Engineer: The target is a protein-tyrosine-phosphatase from Tylenchomorpha, possibly a single domain of it: MFVPPKVPEEKPQKPTILFSICEIRPHLFIAGYGAITEKKLKDHGITHVVDCTNIPKSKCYEGIEYFDVPVDDSEMGRLNKYFESSAEFIEQAKSKGGKTIVYCAAGVSRSAALCMVYLMISEKITLEESYIVVCRARPLIAPNNGFWRQMIDFEKEKTGQNTVQLLKGMNRPVPSVYLNKSKIIGST

The starting nanobody, numbered sequentially along its chain, is: QVQLQESGGGLVQAGGSLRLSCKASGITFTFDAMTWYRQAPGKERELVALILVTGDIETVDSVKGRFTISRDNVQNTVYLEMNNLKPEDTAVYYCNAADFDTEEEYWGQGTQVTVSS

Predicted starting complex, target first:
Amino acid sequence: MFVPPKVPEEKPQKPTILFSICEIRPHLFIAGYGAITEKKLKDHGITHVVDCTNIPKSKCYEGIEYFDVPVDDSEMGRLNKYFESSAEFIEQAKSKGGKTIVYCAAGVSRSAALCMVYLMISEKITLEESYIVVCRARPLIAPNNGFWRQMIDFEKEKTGQNTVQLLKGMNRPVPSVYLNKSKIIGST
Amino acid sequence: QVQLQESGGGLVQAGGSLRLSCKASGITFTFDAMTWYRQAPGKERELVALILVTGDIETVDSVKGRFTISRDNVQNTVYLEMNNLKPEDTAVYYCNAADFDTEEEYWGQGTQVTVSS
């Protein structure tokens, strides 16, 4: 073992996942719950929140509109109940010149799925393309396989397309988009 | 003052299981989030799983379905149940606790997990 981990002082590192807010579009942001402070929301000009945490009475700040998505990060969670309504909420905010942040506990699964669905609806892009956009903004996103199935079904229902498949893996099915992840984020 | 102590690491054969624990001491309150990170040799530290004080959880893709995070708010302890371990899970595992109001983070010293093939 090395010296216990700590943030190096000599060179800036990637923000820790706990306190990072990532920009997907000028009007759309994604984060985990730890990044959510009144100061950070104001600094980013956030006017609207999609709260994907399943927390009773999670914090709400004055002057911000909230849309709650109380779904657990589990394969049994019915996130698809909120696909169209959360997308409409985000688009309404944009039309008023507002900015929306979408967050869940770690900004990995629930919030990622809703952002991908919003992009599919609003920009009329494929599920594959929406993953590329969100993954570039926040490389660690990984919706659970239940949410992947729901998004795949949504794309097929709305467009007739099937651009992402859950491939047979050793332990768990793997979304086909993961095969090209290194090319998406530009890492070597 | 605030101290995090990890335990439960060690050497295990592939397919095996381990339970990591991290107990926080020197405090009179419960942290807003407790998180497990890991760092393999020559790689950056990565988040493994996070649990909020309210019980809300998220885990990263590489460990979904194999690792389970939980916490005991009375004991100020976070756990990581690791099942079906693979050689690529070999790393030092670090406990992190965070206070969202002050944006303070506290780190344990780490516990080695080694998975032999």

Analyst: All structures and outcomes here are computational predictions, and none comes from an assay.

Engineer: What does p.Leu50Phe do in the binder's CDR2?

Analyst: It is predicted to be severely damaging. Leu50 rests against the target's Leu18, Ala105 and Ala106, while the phenylalanine variant has no reliable placement. Both side chains are hydrophobic, so the likely problem is fitting a larger, rigid ring.

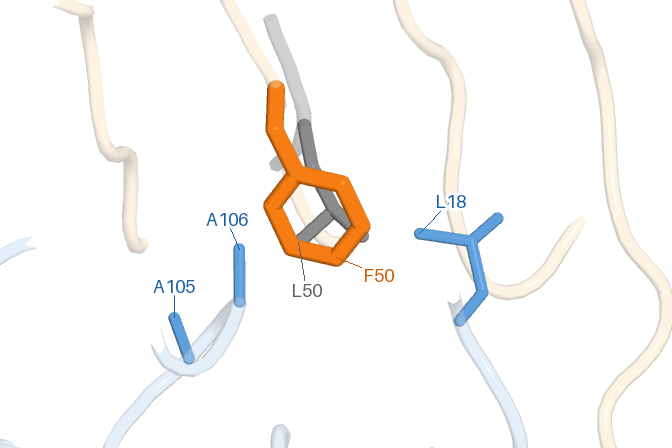
The p.Leu50Phe mutation beside target Leu18, Ala105 and Ala106, with the old side chain gray, the new one orange and target residues blue. Throughout, dashed lines are the polar contacts of just the one model drawn; a bond that most other predictions lack is treated as absent in the text.

Engineer: And p.Glu58Lys, also in CDR2?

Analyst: The predicted effect is negative. Glu58 forms a salt bridge with target Arg110 and hydrogen bonds to the backbone from Ala106 to Ser109, despite the like charge of target Asp73 nearby. That stretch belongs to the phosphate-binding loop typical of these enzymes. Lysine probably brings the wrong charge for it, and the variant's position is uncertain.

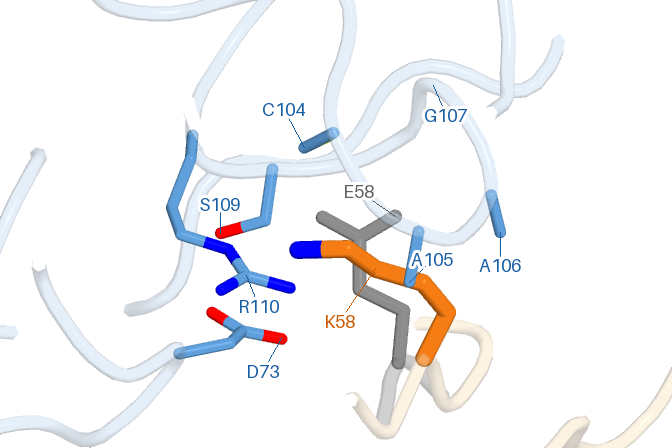
The p.Glu58Lys variant laid onto the baseline's pose, near target Asp73, Ala106, Ser109 and Arg110.

Engineer: How does p.Leu52Glu fare in the same binder loop?

Analyst: It is computed to be highly unfavorable. Leu52 lies against the target's Tyr33 and Ala105, and with glutamate no trustworthy complex emerges. Covering that surface with a carboxylate presumably costs both hydrophobic contact and hydration.

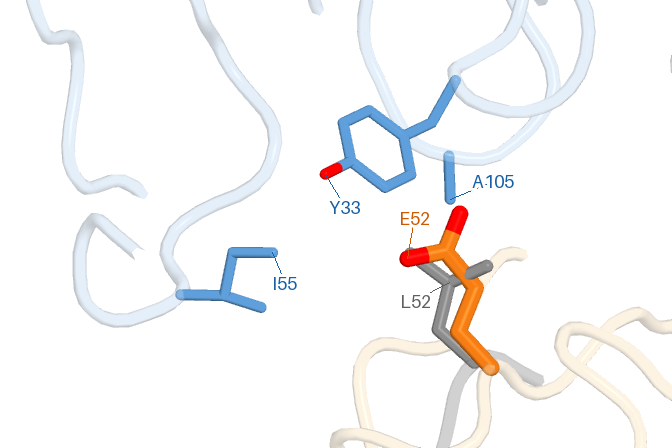
The p.Leu52Glu mutation with target Tyr33, Ile55 and Ala105.

Engineer: What about p.Asp56Leu in CDR2?

Analyst: The predicted effect is strongly negative. Asp56 also pairs with target Arg110, although it sits near the acidic target Asp72. Leucine leaves the binding mode unresolved, which suggests the salt bridge is worth more than relief from that repulsion.

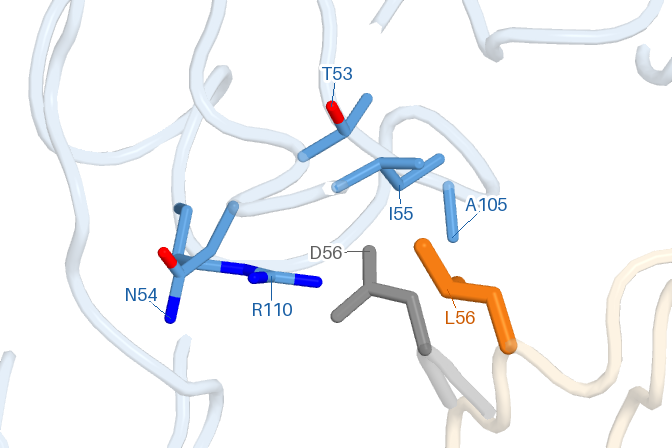
The p.Asp56Leu mutation with target Thr53, Asn54 and Arg110.

Engineer: Back at binder position 58, what happens with p.Glu58Ala?

Analyst: That is computed to be unfavorable. Alanine only grazes target Asp73 and Ala106, giving up the backbone hydrogen bonds and the Arg110 salt bridge. The binder's Leu50 also loses contact with target Ala105. Since removing and reversing the charge both hurt, the carboxylate itself seems valuable.

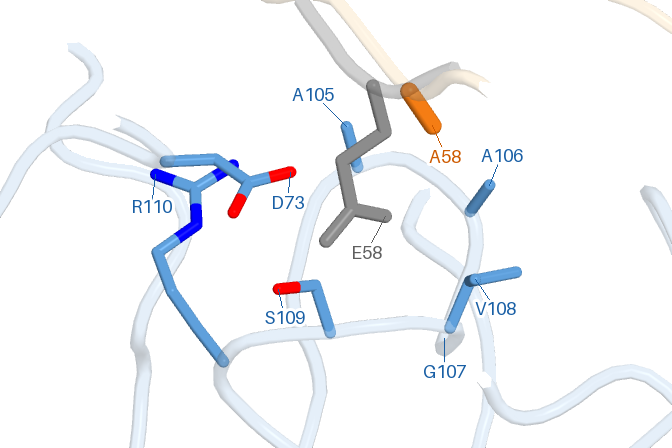
The p.Glu58Ala mutation with target Asp73, Ala106, Ser109 and Arg110.

Engineer: What is the prediction for p.Phe100Arg in CDR3?

Analyst: It is predicted to be advantageous, and becomes the baseline. Phe100 sits against target Tyr33 and Gly34. Arginine keeps that contact and adds hydrogen bonds to Tyr33 and the Ile36 backbone, plausibly because it combines a long nonpolar stem with a polar tip.

The binder also shifts, so the gain may not be purely local. Its Ala98 meets target Phe19, and its framework Asp61 gains a backbone hydrogen bond with target Arg172 while approaching the like-charged Glu75. Binder Glu58, Asp61 and Lys64 lose contact with target Cys104, Tyr178 and Asn144, respectively.

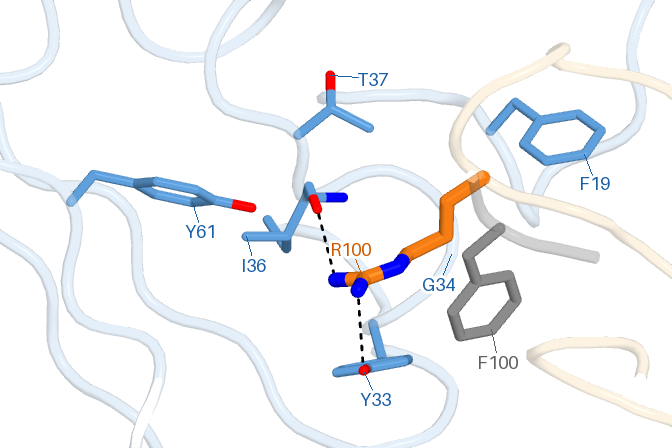
The p.Phe100Arg mutation with target Tyr33, Gly34 and Ile36.

Engineer: With Arg100 in place, how does p.Asp56Thr do?

Analyst: It is computed to be very unfavorable. Threonine is small and polar but cannot replace the salt bridge to target Arg110, and the variant cannot be placed with confidence. Taken with leucine, this points to a need for negative charge.

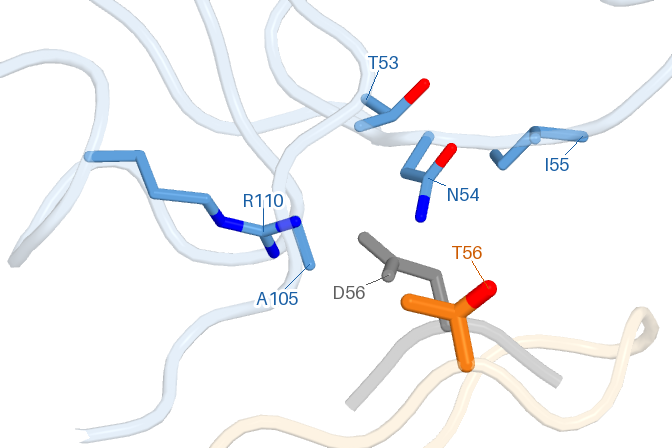
The p.Asp56Thr mutation with target Thr53, Asn54 and Arg110.

Engineer: And p.Arg100His in CDR3?

Analyst: The predicted effect is sharply negative, with no dependable arrangement of the complex. Histidine can form hydrogen bonds, but it is probably too short to reproduce arginine's links to target Tyr33 and the Ile36 backbone.

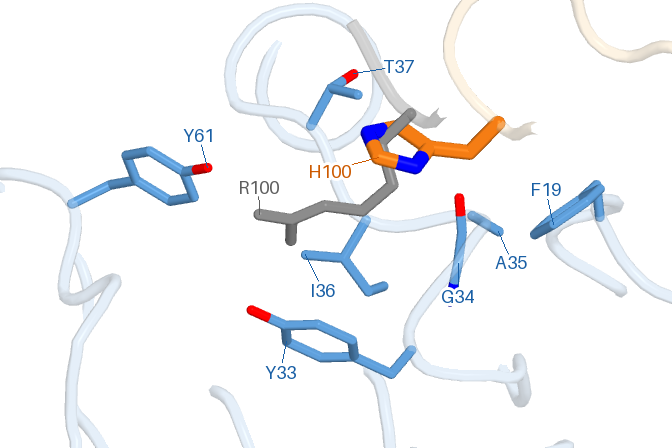
The p.Arg100His mutation with target Tyr33, Gly34 and Ile36.

Engineer: What does p.Arg100Trp give?

Analyst: Tryptophan is predicted to be heavily damaging, and the binder's orientation is unclear. The starting phenylalanine is accommodated against target Tyr33 and Gly34, so aromatic character alone is not the problem. The larger ring system may fit poorly while also forfeiting arginine's hydrogen bonds.

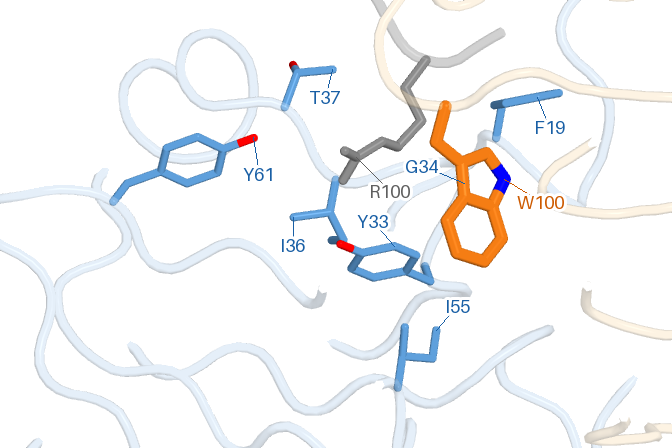
The p.Arg100Trp mutation with target Tyr33, Gly34 and Ile36.

Engineer: Further along CDR3, what about p.Glu103Gly?

Analyst: That mutation is computed to be strongly unfavorable. Glu103 makes a salt bridge with target Lys40, and the glycine variant has no convincing binding mode. Losing the charge pair could explain this, as could a more flexible loop.

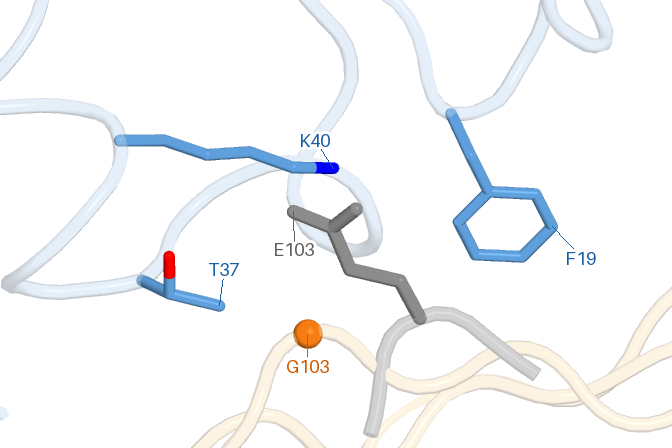
The p.Glu103Gly mutation with target Phe19, Thr37 and Lys40.

Engineer: How does p.Ala98Ile in CDR3 compare with the baseline?

Analyst: It has a large negative predicted effect. Ala98 touches target Phe19, but with isoleucine the modelled complex is unreliable. A hydrophobic neighbor does not guarantee spare room, and the branched side chain may crowd the ring or distort the binder's loop.

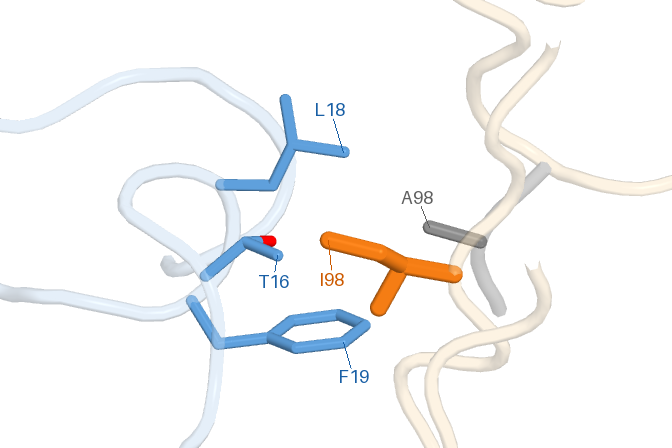
The p.Ala98Ile variant laid onto the baseline's pose, near target Thr16, Leu18 and Phe19.

Engineer: And p.Glu105Leu, toward the end of CDR3?

Analyst: It is predicted to be very damaging. The binder's Glu105 lies along target Thr16 and Phe19 and hydrogen bonds to Thr16. Leucine cannot make that bond, which may be why the variant finds no well-defined position.

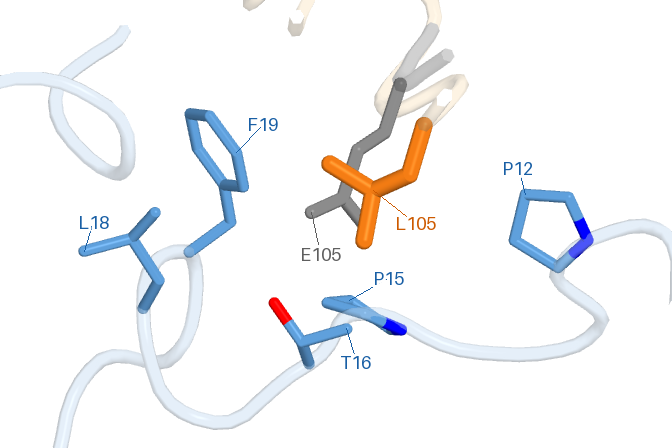
The p.Glu105Leu mutation with target Thr16, Leu18 and Phe19.

Engineer: What comes of p.Arg100Gly?

Analyst: The predicted effect is strongly negative, and the docking is uncertain. Glycine has no side chain to cover target Tyr33 and Gly34 or reach Ile36. Across the variants, this position seems to need a particular shape, with hydrogen bonding an added benefit.

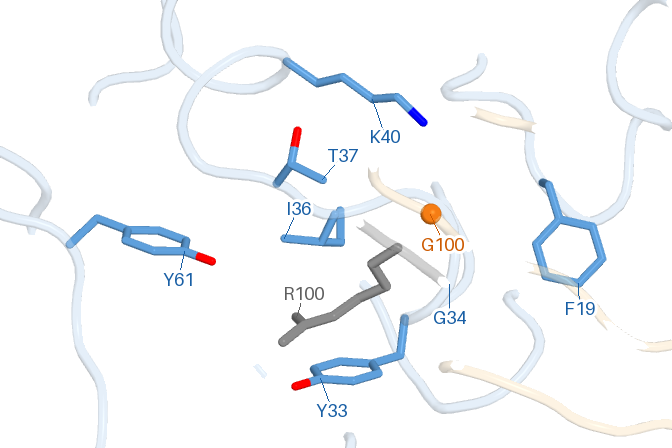
The p.Arg100Gly mutation with target Tyr33, Gly34 and Ile36.

Engineer: Returning to CDR2, how does p.Leu52Arg fare?

Analyst: It is computed to be highly unfavorable. Leucine's contact with target Tyr33 and Ala105 gives way to an unresolved complex. Both charges now do badly here, suggesting that this patch prefers a nonpolar partner.

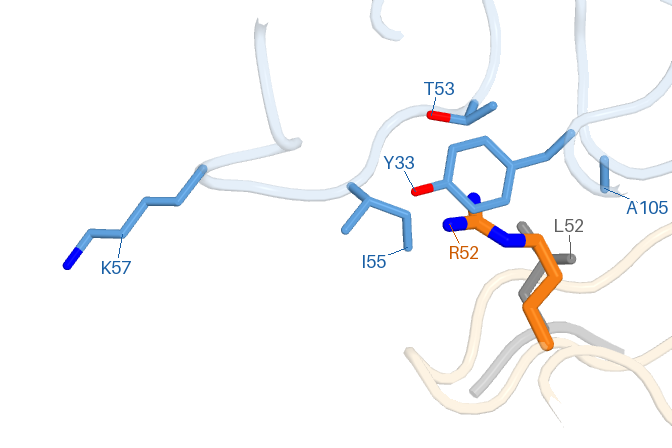
The p.Leu52Arg mutation with target Tyr33, Ile55 and Ala105.

Engineer: What about p.Thr54His in CDR2?

Analyst: The predicted effect is positive, and the variant becomes the baseline. Histidine rests on target Ile55, as threonine does, while the binder's Asp56 gains a hydrogen bond to the backbone of target Asn54. The ring may cover Ile55 better or settle the loop, but the contacts do not establish the cause.

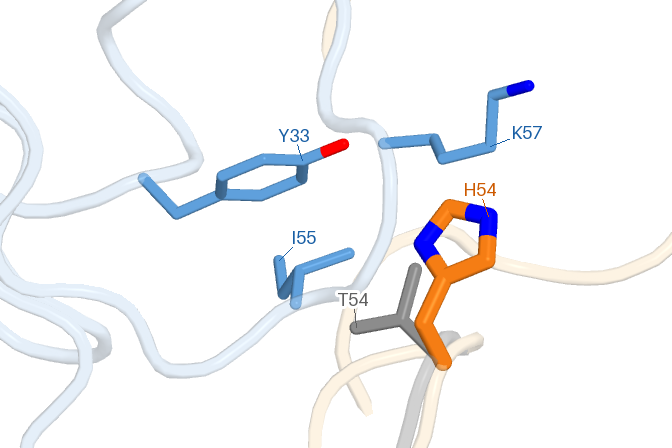
The p.Thr54His mutation with target Tyr33, Ile55 and Lys57.

Engineer: Which design is best overall?

Analyst: The one carrying p.Phe100Arg and p.Thr54His. It is computed to be far more favorable than the start, with a confidently modelled interface.

Its sequence is: QVQLQESGGGLVQAGGSLRLSCKASGITFTFDAMTWYRQAPGKERELVALILVHGDIETVDSVKGRFTISRDNVQNTVYLEMNNLKPEDTAVYYCNAADRDTEEEYWGQGTQVTVSS

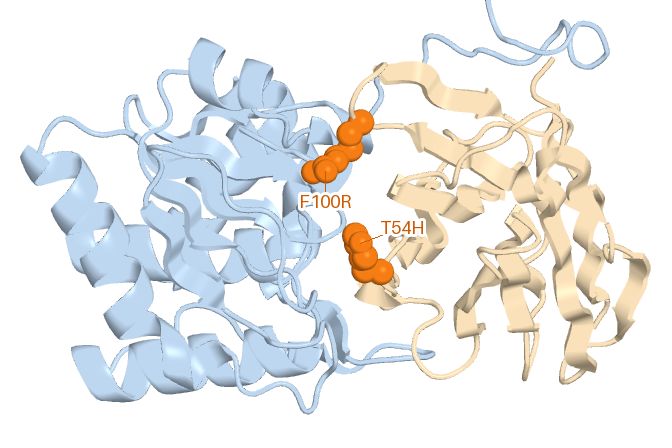
The final complex, with the target pale blue, the binder pale orange and side chains that differ from the start as orange spheres.

Engineer: What does this target want from a binder?

Analyst: In CDR2, the predictions favor acidic Asp56 and Glu58 facing target Arg110, with Glu58 also bonding to the neighboring backbone. They favor leucines at binder positions 50 and 52 against the target's Ala105, Ala106 and Tyr33, and His54 against its Ile55.

In CDR3, they favor the long, hydrogen-bonding Arg100 reaching target Tyr33 and Ile36, a small Ala98 beside target Phe19, Glu103 paired with target Lys40, and Glu105 along target Thr16 and Phe19. Framework residues such as Asp61 and Lys64 also contact the target, but no variant tests them.

The predictions argue against removing those acidic side chains, adding bulk at binder positions 50 or 98, putting charge at 52, or replacing Arg100 with histidine, tryptophan or glycine.